Target, a bacterial phosphoglucomutase: MTEEFGAPCYARIDAPATPEEKNKLKKLSAEDVKASEFAGEKIVGKYTSAAGNNEAIGGLKVATENGWFAARPSGTEDVYKIYAESFKSEEHLKQIQKEAQELVKEVLSPQPQKA

Starting minibinder: HSEEEAELKRRIEDIRMMLLDRASIIAHMLQEILNEPMSDEDRRESIRIFLKYVYNYMLRARELEEVEAALAQQ

Computed backbone of the complex, before any changes:
């Protein structure tokens, strides 16, 4: 047994984004997120800075009972950033991160690659 | 000491960014509780989740104070 596993259940990751994808993220509305569940929990809130959010930079936040993520474009780099936290466990945090990346990619992607 | 100092500074920045994002979510939840019509059952559930978010905010804010104090002792 150990108490050395008291590491925080939060993380920050970056993903590549074109200027077009960053603009789309800034303009995203809550209606663009169709799911009612996320990371195994019901969604209790979907928030965007462009639709009444007081955030200076547009983006998307999704909250469930025991976790949340925030995705926003970087002002200076060709990336978007995903901040995530779980109130339950590292395993739940990893699930939030994975599903957040998938959700953001799906919402921002216009098309799969074509031959 | 300088390795430990750098690690403490990274934790401080991470916690501060987390607190900013969490505060935004908390503000939205409170606005909804105060301004949206809802059933008694829905209101109780919304308040319960809001309080969970506030409680976890306070735990992180306490951690920030501890890390800042540890840095000041370097």
């Amino acid at each position: 047994m150990t108490e050395e596993f008291g590491a925080p259940c939060y993380a920050r990751i970056d993903a590549p984004a074109t200027p077009e994808e960053k603009n789309k993220l800034k303009k995203l509305s809550a209606e663009d997120v169709k799911a009612s569940e996320f990371a195994g929990e019901k969604i209790v809130g979907k928030y965007t800075s462009a639709a009444g959010n007081n955030e200076a930079i547009g983006g998307l936040k999704v909250a469930t009972e025991n976790g949340w993520f925030a995705a926003r474009p970087s002002g200076t780099e060709d990336v978007y950033k995903i901040y995530a936290e779980s109130f339950k466990s590292e395993e739940h945090l990893k699930q939030i991160q994975k599903e957040a990346q998938e959700l953001v990619k799906e919402v921002l992607s216009p098309q799969p690659q074509k031959a | 000491h300088s390795e430990e100092e750098a690690e403490l500074k990274r934790r401080i920045e991470d916690i501060r960014m987390m607190l900013l994002d969490r505060a935004s979510i908390i503000a939205h939840m409170l606005q909804e509780i105060l301004n949206e019509p809802m059933s008694d059952e829905d209101r109780r559930e919304s308040i319960r989740i809001f309080l969970k978010y506030v409680y976890n905010y306070m735990l992180r804010a306490r951690e920030l104070e501890e890390v800042e104090a540890a840095l000041a002792q370097q």

The site was a sheet bearing the target's Tyr10, Arg12, Tyr47, Lys61, Trp68, Arg72, Tyr83 and Glu85, edged by loops carrying Pro8, Glu65 and Phe87. Two binder helices lay against it. All structures and binding effects here were computed, not measured, and may be mistaken.

Each mutant was compared with its parent, the best design up to then. Substituted residues are the binder's, and the partners they touch are the target's.

## Mutant 1

Aspartate 21 and leucine 59 both became phenylalanine. Asp21 had formed a salt bridge with Arg72 and touched Lys61, Trp68 and Ala70; Leu59 had no stable partner. Predicted affinity increased, and this mutant became the parent. Phe21 kept those neighbours and added Ile57 and Tyr83, while Phe59 reached Pro8. Extra nonpolar packing probably outweighed the lost salt bridge.

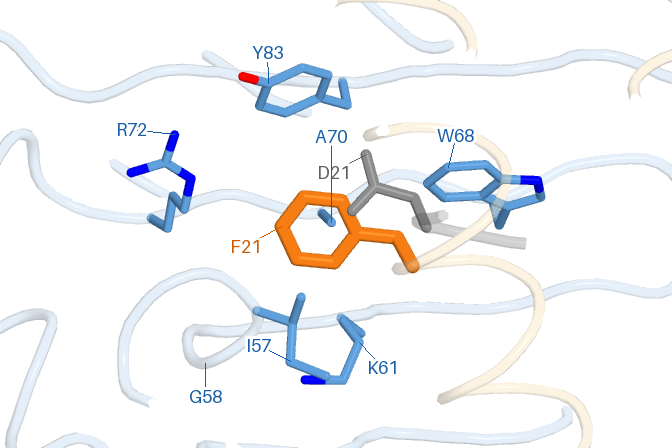
Aspartate 21 to phenylalanine near Trp68, Arg72 and Tyr83, with the old side chain gray, the new one orange and target residues blue. In every panel, a dashed line is a polar contact in that particular model; the text counts only contacts that most of the models share.

## Mutant 2

Histidine 28, against Tyr47, became phenylalanine, and tyrosine 53 became alanine. Tyr53 had touched Ala63, Trp68 and Phe87 and hydrogen-bonded to the backbone of Thr64 and Gly67. The predicted effect was strongly negative. Phe28 still met Tyr47, but Ala53 retained only Phe87, making the lost tyrosine the likelier cause.

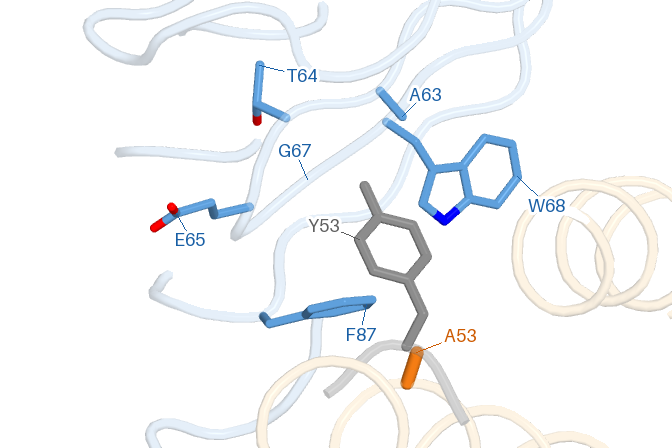
Tyrosine 53 to alanine near Thr64, Gly67, Trp68 and Phe87.

## Mutant 3

Aspartate 14, salt-bridged to Arg12, and glutamate 63, hydrogen-bonded to Tyr10, both became tyrosine. A weaker binder was expected. Tyr14 spread across Tyr10, Ala11, Arg12 and Tyr83, and Tyr63 bonded to Glu85. However, the binder shifted and lost contacts with Tyr10 and Phe87, perhaps to accommodate the larger rings.

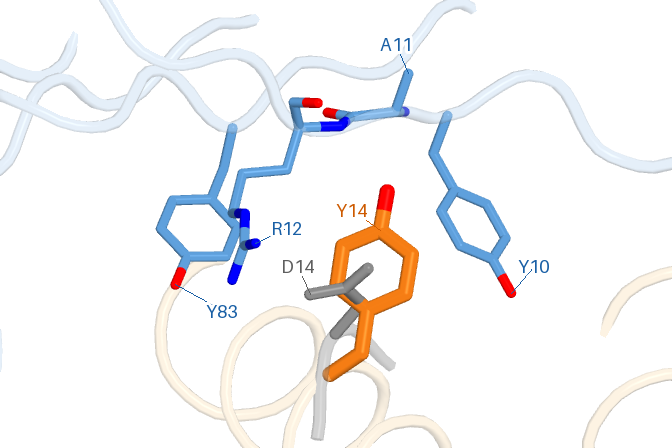
Aspartate 14 to tyrosine near Tyr10, Arg12 and Tyr83.

## Mutant 4

Phenylalanine 59, resting on Pro8, became alanine, and arginine 60 became valine. Arg60 had touched Tyr10, bonded to the Pro8 backbone and paired with Glu85. Predicted affinity hardly moved. Only Val60's contact with Tyr10 remained, suggesting that the others contributed little and that Phe21 had driven the earlier gain.

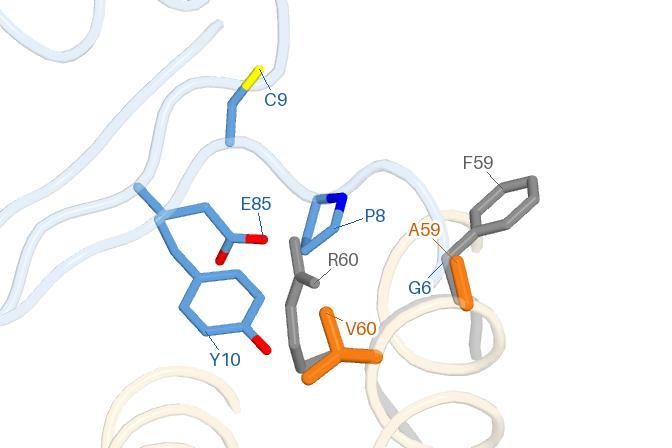
Arginine 60 to valine and phenylalanine 59 to alanine near Pro8, Tyr10 and Glu85.

## Mutant 5

The substitutions were methionine 18 to isoleucine and phenylalanine 21 to leucine. Both old residues had touched Trp68 and Tyr83, with Met18 also reaching Tyr10 and Ala11. The predicted effect was neutral. Ile18 lost Ala11, and Leu21 lost Ile57 and Lys61, but both still covered Trp68 and Tyr83. Aliphatic side chains apparently served this patch adequately.

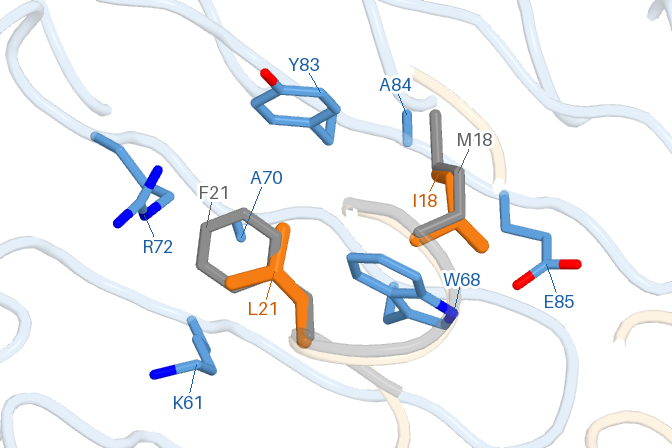
Phenylalanine 21 to leucine and methionine 18 to isoleucine near Trp68 and Tyr83.

## Mutant 6

Aspartate 14, Arg12's partner, became glutamate, and serine 24, against Lys61, became aspartate. Binding was expected to stay much the same. Asp24 paired with Lys61 and bonded to the Ala51 backbone, while Glu14 traded its salt bridge for a bond to Arg12's backbone. Gain and loss may have cancelled.

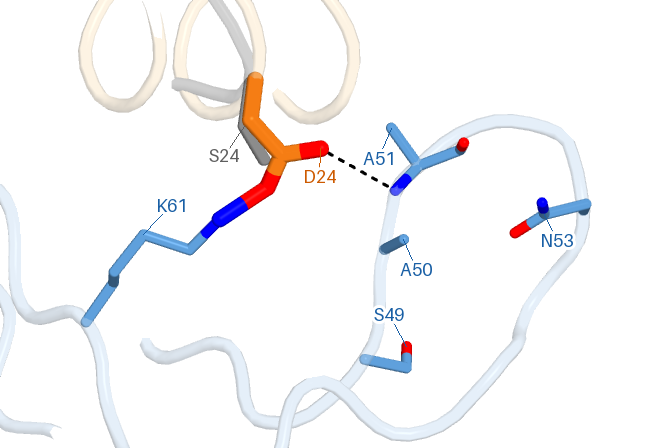
Serine 24 to aspartate near Ala50, Ala51 and Lys61.

## Mutant 7

Arginine 22 became methionine and lysine 52 became glutamate. Arg22 had paired with Glu85 and touched Trp68 and Phe87; Lys52 had paired with Glu65, bonded to Asn66 and touched Phe87. Predicted affinity decreased sharply. The mutant could not be placed reliably on the target. Both salt bridges were removed, and Glu52 plausibly repelled Glu65.

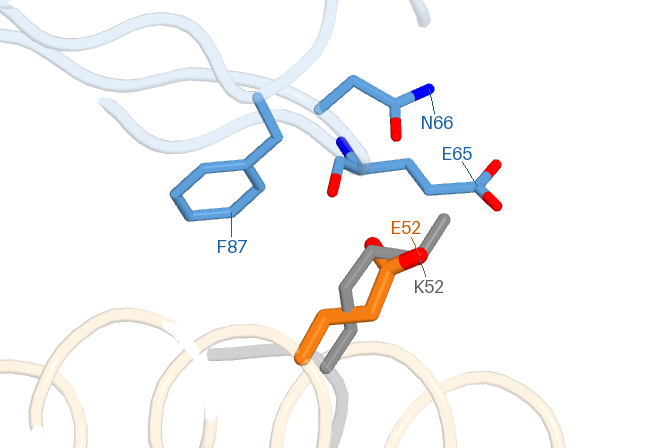
Lysine 52 to glutamate near Glu65, Asn66 and Phe87, overlaid on the parent's pose.

## Mutant 8

Aspartate 14, paired with Arg12, became asparagine, and tyrosine 53, bonded to Thr64 and Gly67, became histidine. Predicted affinity held roughly steady. Asn14 only grazed Arg12, so that salt bridge seemed dispensable. His53 kept the Thr64 backbone bond and the Phe87 contact, suggesting that another polar ring could stand in for tyrosine.

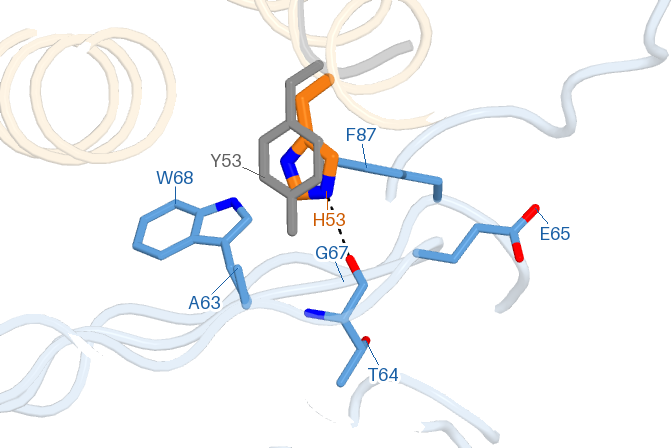
Tyrosine 53 to histidine near Thr64, Gly67 and Phe87.

## Mutant 9

Methionine 29, which had brushed Val44, Tyr47 and Ala63, became tryptophan. Asparagine 56, against Pro8 and Phe87, became phenylalanine. The predicted effect was negative. Trp29 hydrogen-bonded to Tyr47 and the Val44 backbone, and Phe56 kept both partners, so the contacts left the decline unexplained.

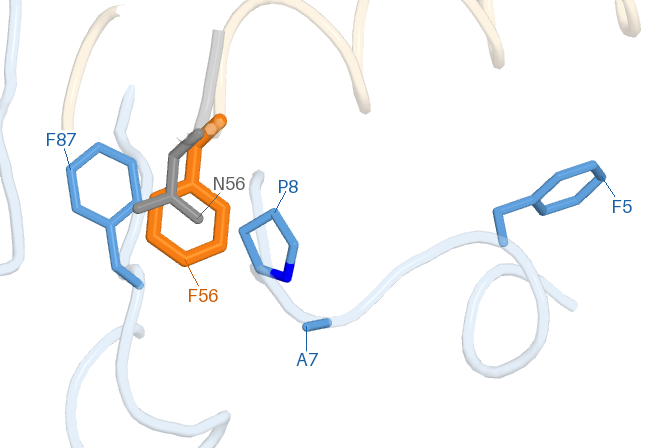
Asparagine 56 to phenylalanine near Pro8 and Phe87.

## Mutant 10

Glutamate 32, hydrogen-bonded to Tyr47, became serine, and arginine 60, spanning Pro8, Tyr10 and Glu85, became glutamine. This mutant was expected to be a weaker binder. Ser32 had no lasting partner, and Gln60 scarcely reached Tyr10 or Glu85. Since valine had been tolerated at 60, losing the Tyr47 bond or the packing on Tyr10 probably mattered more than losing arginine's charge.

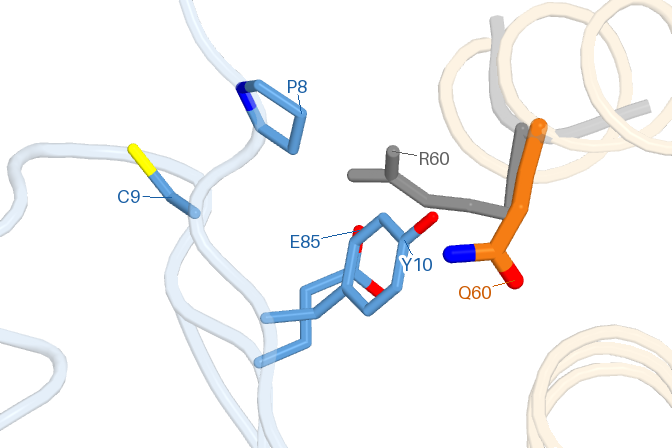
Arginine 60 to glutamine near Pro8, Tyr10 and Glu85.

## Mutant 11

Methionine 18, on Tyr10, Ala11, Trp68 and Tyr83, became isoleucine. Arginine 22, touching Trp68 and Phe87 and paired with Glu85, became alanine. The predicted effect was positive, and both substitutions passed into the new parent. Ile18 kept the three aromatic partners, Ala22 touched only Trp68, and the binder's His28 gained Ala51 and a bond to the Ser49 backbone. Smaller side chains may have let the helix settle better, though neither substitution was tested alone.

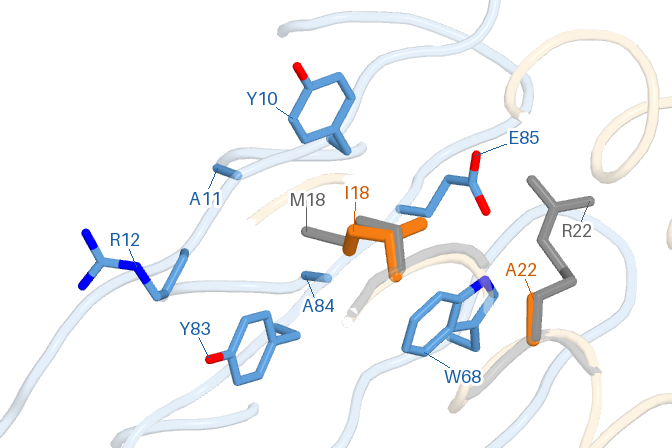
Methionine 18 to isoleucine and arginine 22 to alanine near Tyr10, Trp68, Tyr83 and Glu85.

## Mutant 12

Tyrosine 53, bonded to Thr64 and Gly67 beside Trp68 and Phe87, became isoleucine. Glutamate 63, just grazing Tyr10, became leucine. A much weaker binder was predicted. Leu63 made no stable contact, and Ile53 kept only Phe87. As with alanine, the lack of a polar ring was the likely problem.

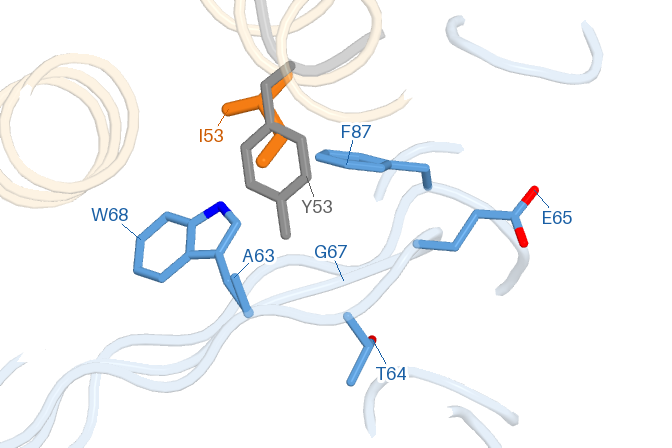
Tyrosine 53 to isoleucine near Thr64, Gly67, Trp68 and Phe87.

## Mutant 13

Histidine 28, contacting Tyr47, Ser49 and Ala51, and asparagine 56, against Pro8 and Phe87, both became isoleucine. The predicted effect was negligible. Ile28 kept only Tyr47, and the binder's Glu32 lost its bond to that residue, while Ile56 added Phe5. The new packing may have offset the lost bonds.

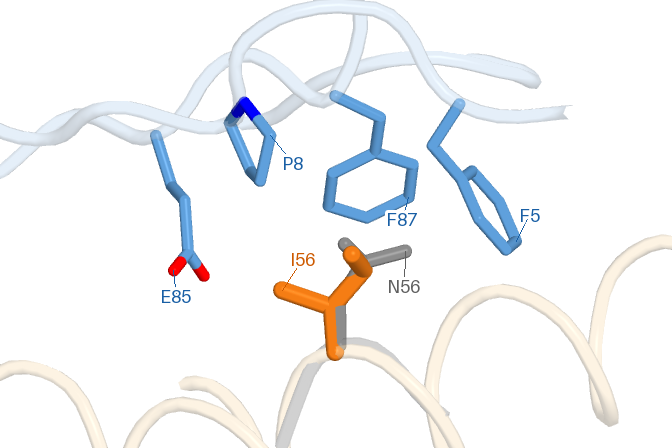
Asparagine 56 to isoleucine near Phe5, Pro8 and Phe87.

## Mutant 14

Methionine 17, on Arg72 and Tyr83, and isoleucine 18, on Tyr10, Trp68 and Tyr83, both became valine. Predicted affinity was essentially unchanged. Val17 kept Tyr83, and Val18 kept Tyr10 and Trp68. Covering those rings seemed to matter more than side-chain length.

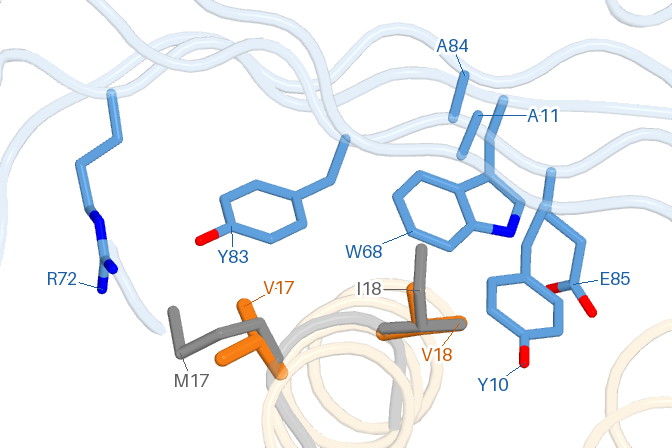
Isoleucine 18 and methionine 17 to valine near Tyr10, Trp68 and Tyr83.

## Mutant 15

Tyrosine 53, bonded to Thr64 and Gly67, became phenylalanine, and arginine 60, contacting Pro8, Tyr10 and Glu85, became serine. Predicted affinity fell steeply. No dependable binding arrangement emerged. Phenylalanine lacks the hydroxyl for those backbone bonds, the likely cause, although Ser60 may have contributed.

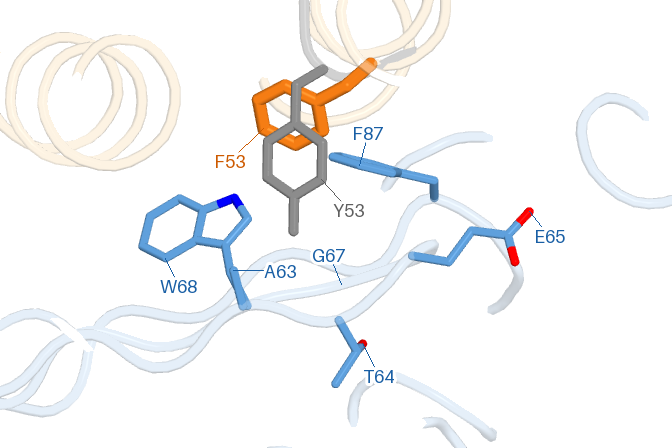
Tyrosine 53 to phenylalanine near Thr64, Gly67 and Trp68, overlaid on the parent's pose.

## Mutant 16

Arginine 11, brushing Tyr10, became lysine, and arginine 60, contacting Pro8, Tyr10 and Glu85, became threonine. The mutant was expected to bind about as well as its parent. Lys11 stayed peripheral, while Thr60 touched Tyr10 and hydrogen-bonded to Glu85. Like valine, a branched residue that reached Tyr10 appeared sufficient.

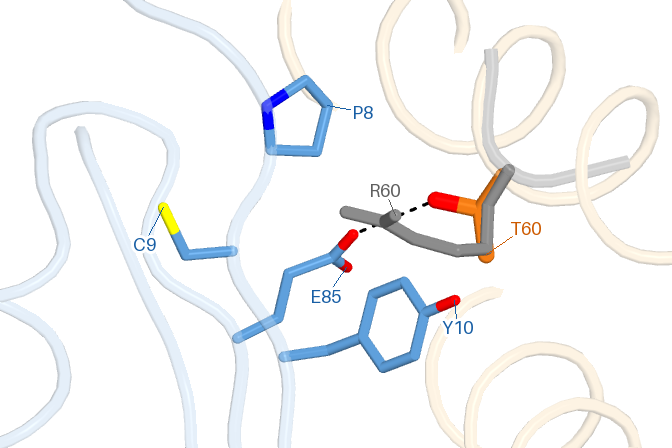
Arginine 60 to threonine near Tyr10 and Glu85.

## Mutant 17

Methionine 17, on Arg72 and Tyr83, became asparagine, and alanine 22, on Trp68, became tryptophan. The predicted effect was markedly negative. Asn17 hardly reached Tyr83. Trp22 added Phe87 and a bond to Glu85, but the binder's bonds to Ser49 and Tyr47 disappeared. Crowding at 22, lost packing at 17, or both could have been responsible.

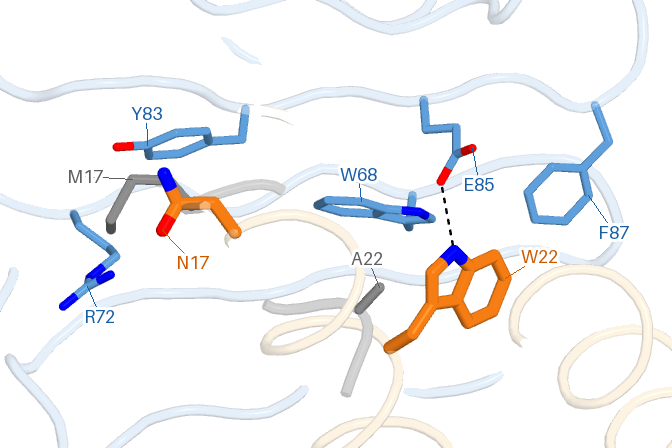
Alanine 22 to tryptophan and methionine 17 to asparagine near Trp68, Tyr83, Glu85 and Phe87.

## What the predictions favored

Mutant 11 was the best overall, carrying Ile18, Phe21, Ala22 and Phe59. Its interface was modelled confidently, and it was expected to be a far stronger binder than the starting design.

Final sequence: HSEEEAELKRRIEDIRMILLFAASIIAHMLQEILNEPMSDEDRRESIRIFLKYVYNYMFRARELEEVEAALAQQ

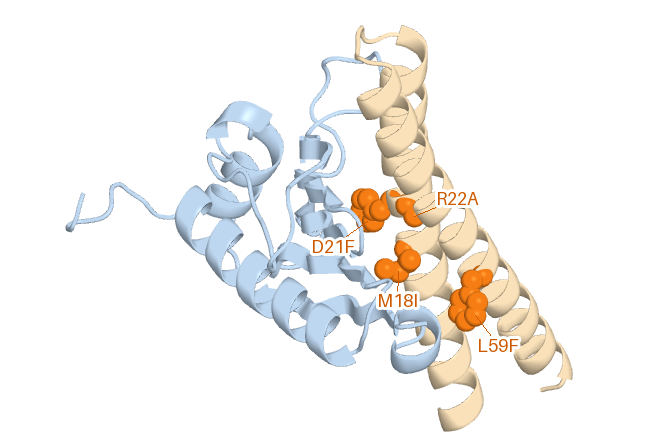
The final complex, with the target pale blue, the binder pale orange and the substituted side chains as orange spheres.

On the first helix, the predictions favored nonpolar residues at 17, 18 and 21 over the target's Tyr10, Trp68 and Tyr83, a small residue at 22, and Glu32 beside the target's Tyr47. On the second, they favored a hydrogen-bonding ring at 53, tyrosine or histidine, facing the target's Thr64 backbone. They also supported a positive charge at 52 near the target's Glu65, and a side chain at 60 that reached its Tyr10.

The predictions disfavored mutants with a nonpolar residue at 53, an acid at 52, or large rings at 14 and 63, at 29 and 56, or at 22. Because substitutions came in pairs, these preferences remained inferences.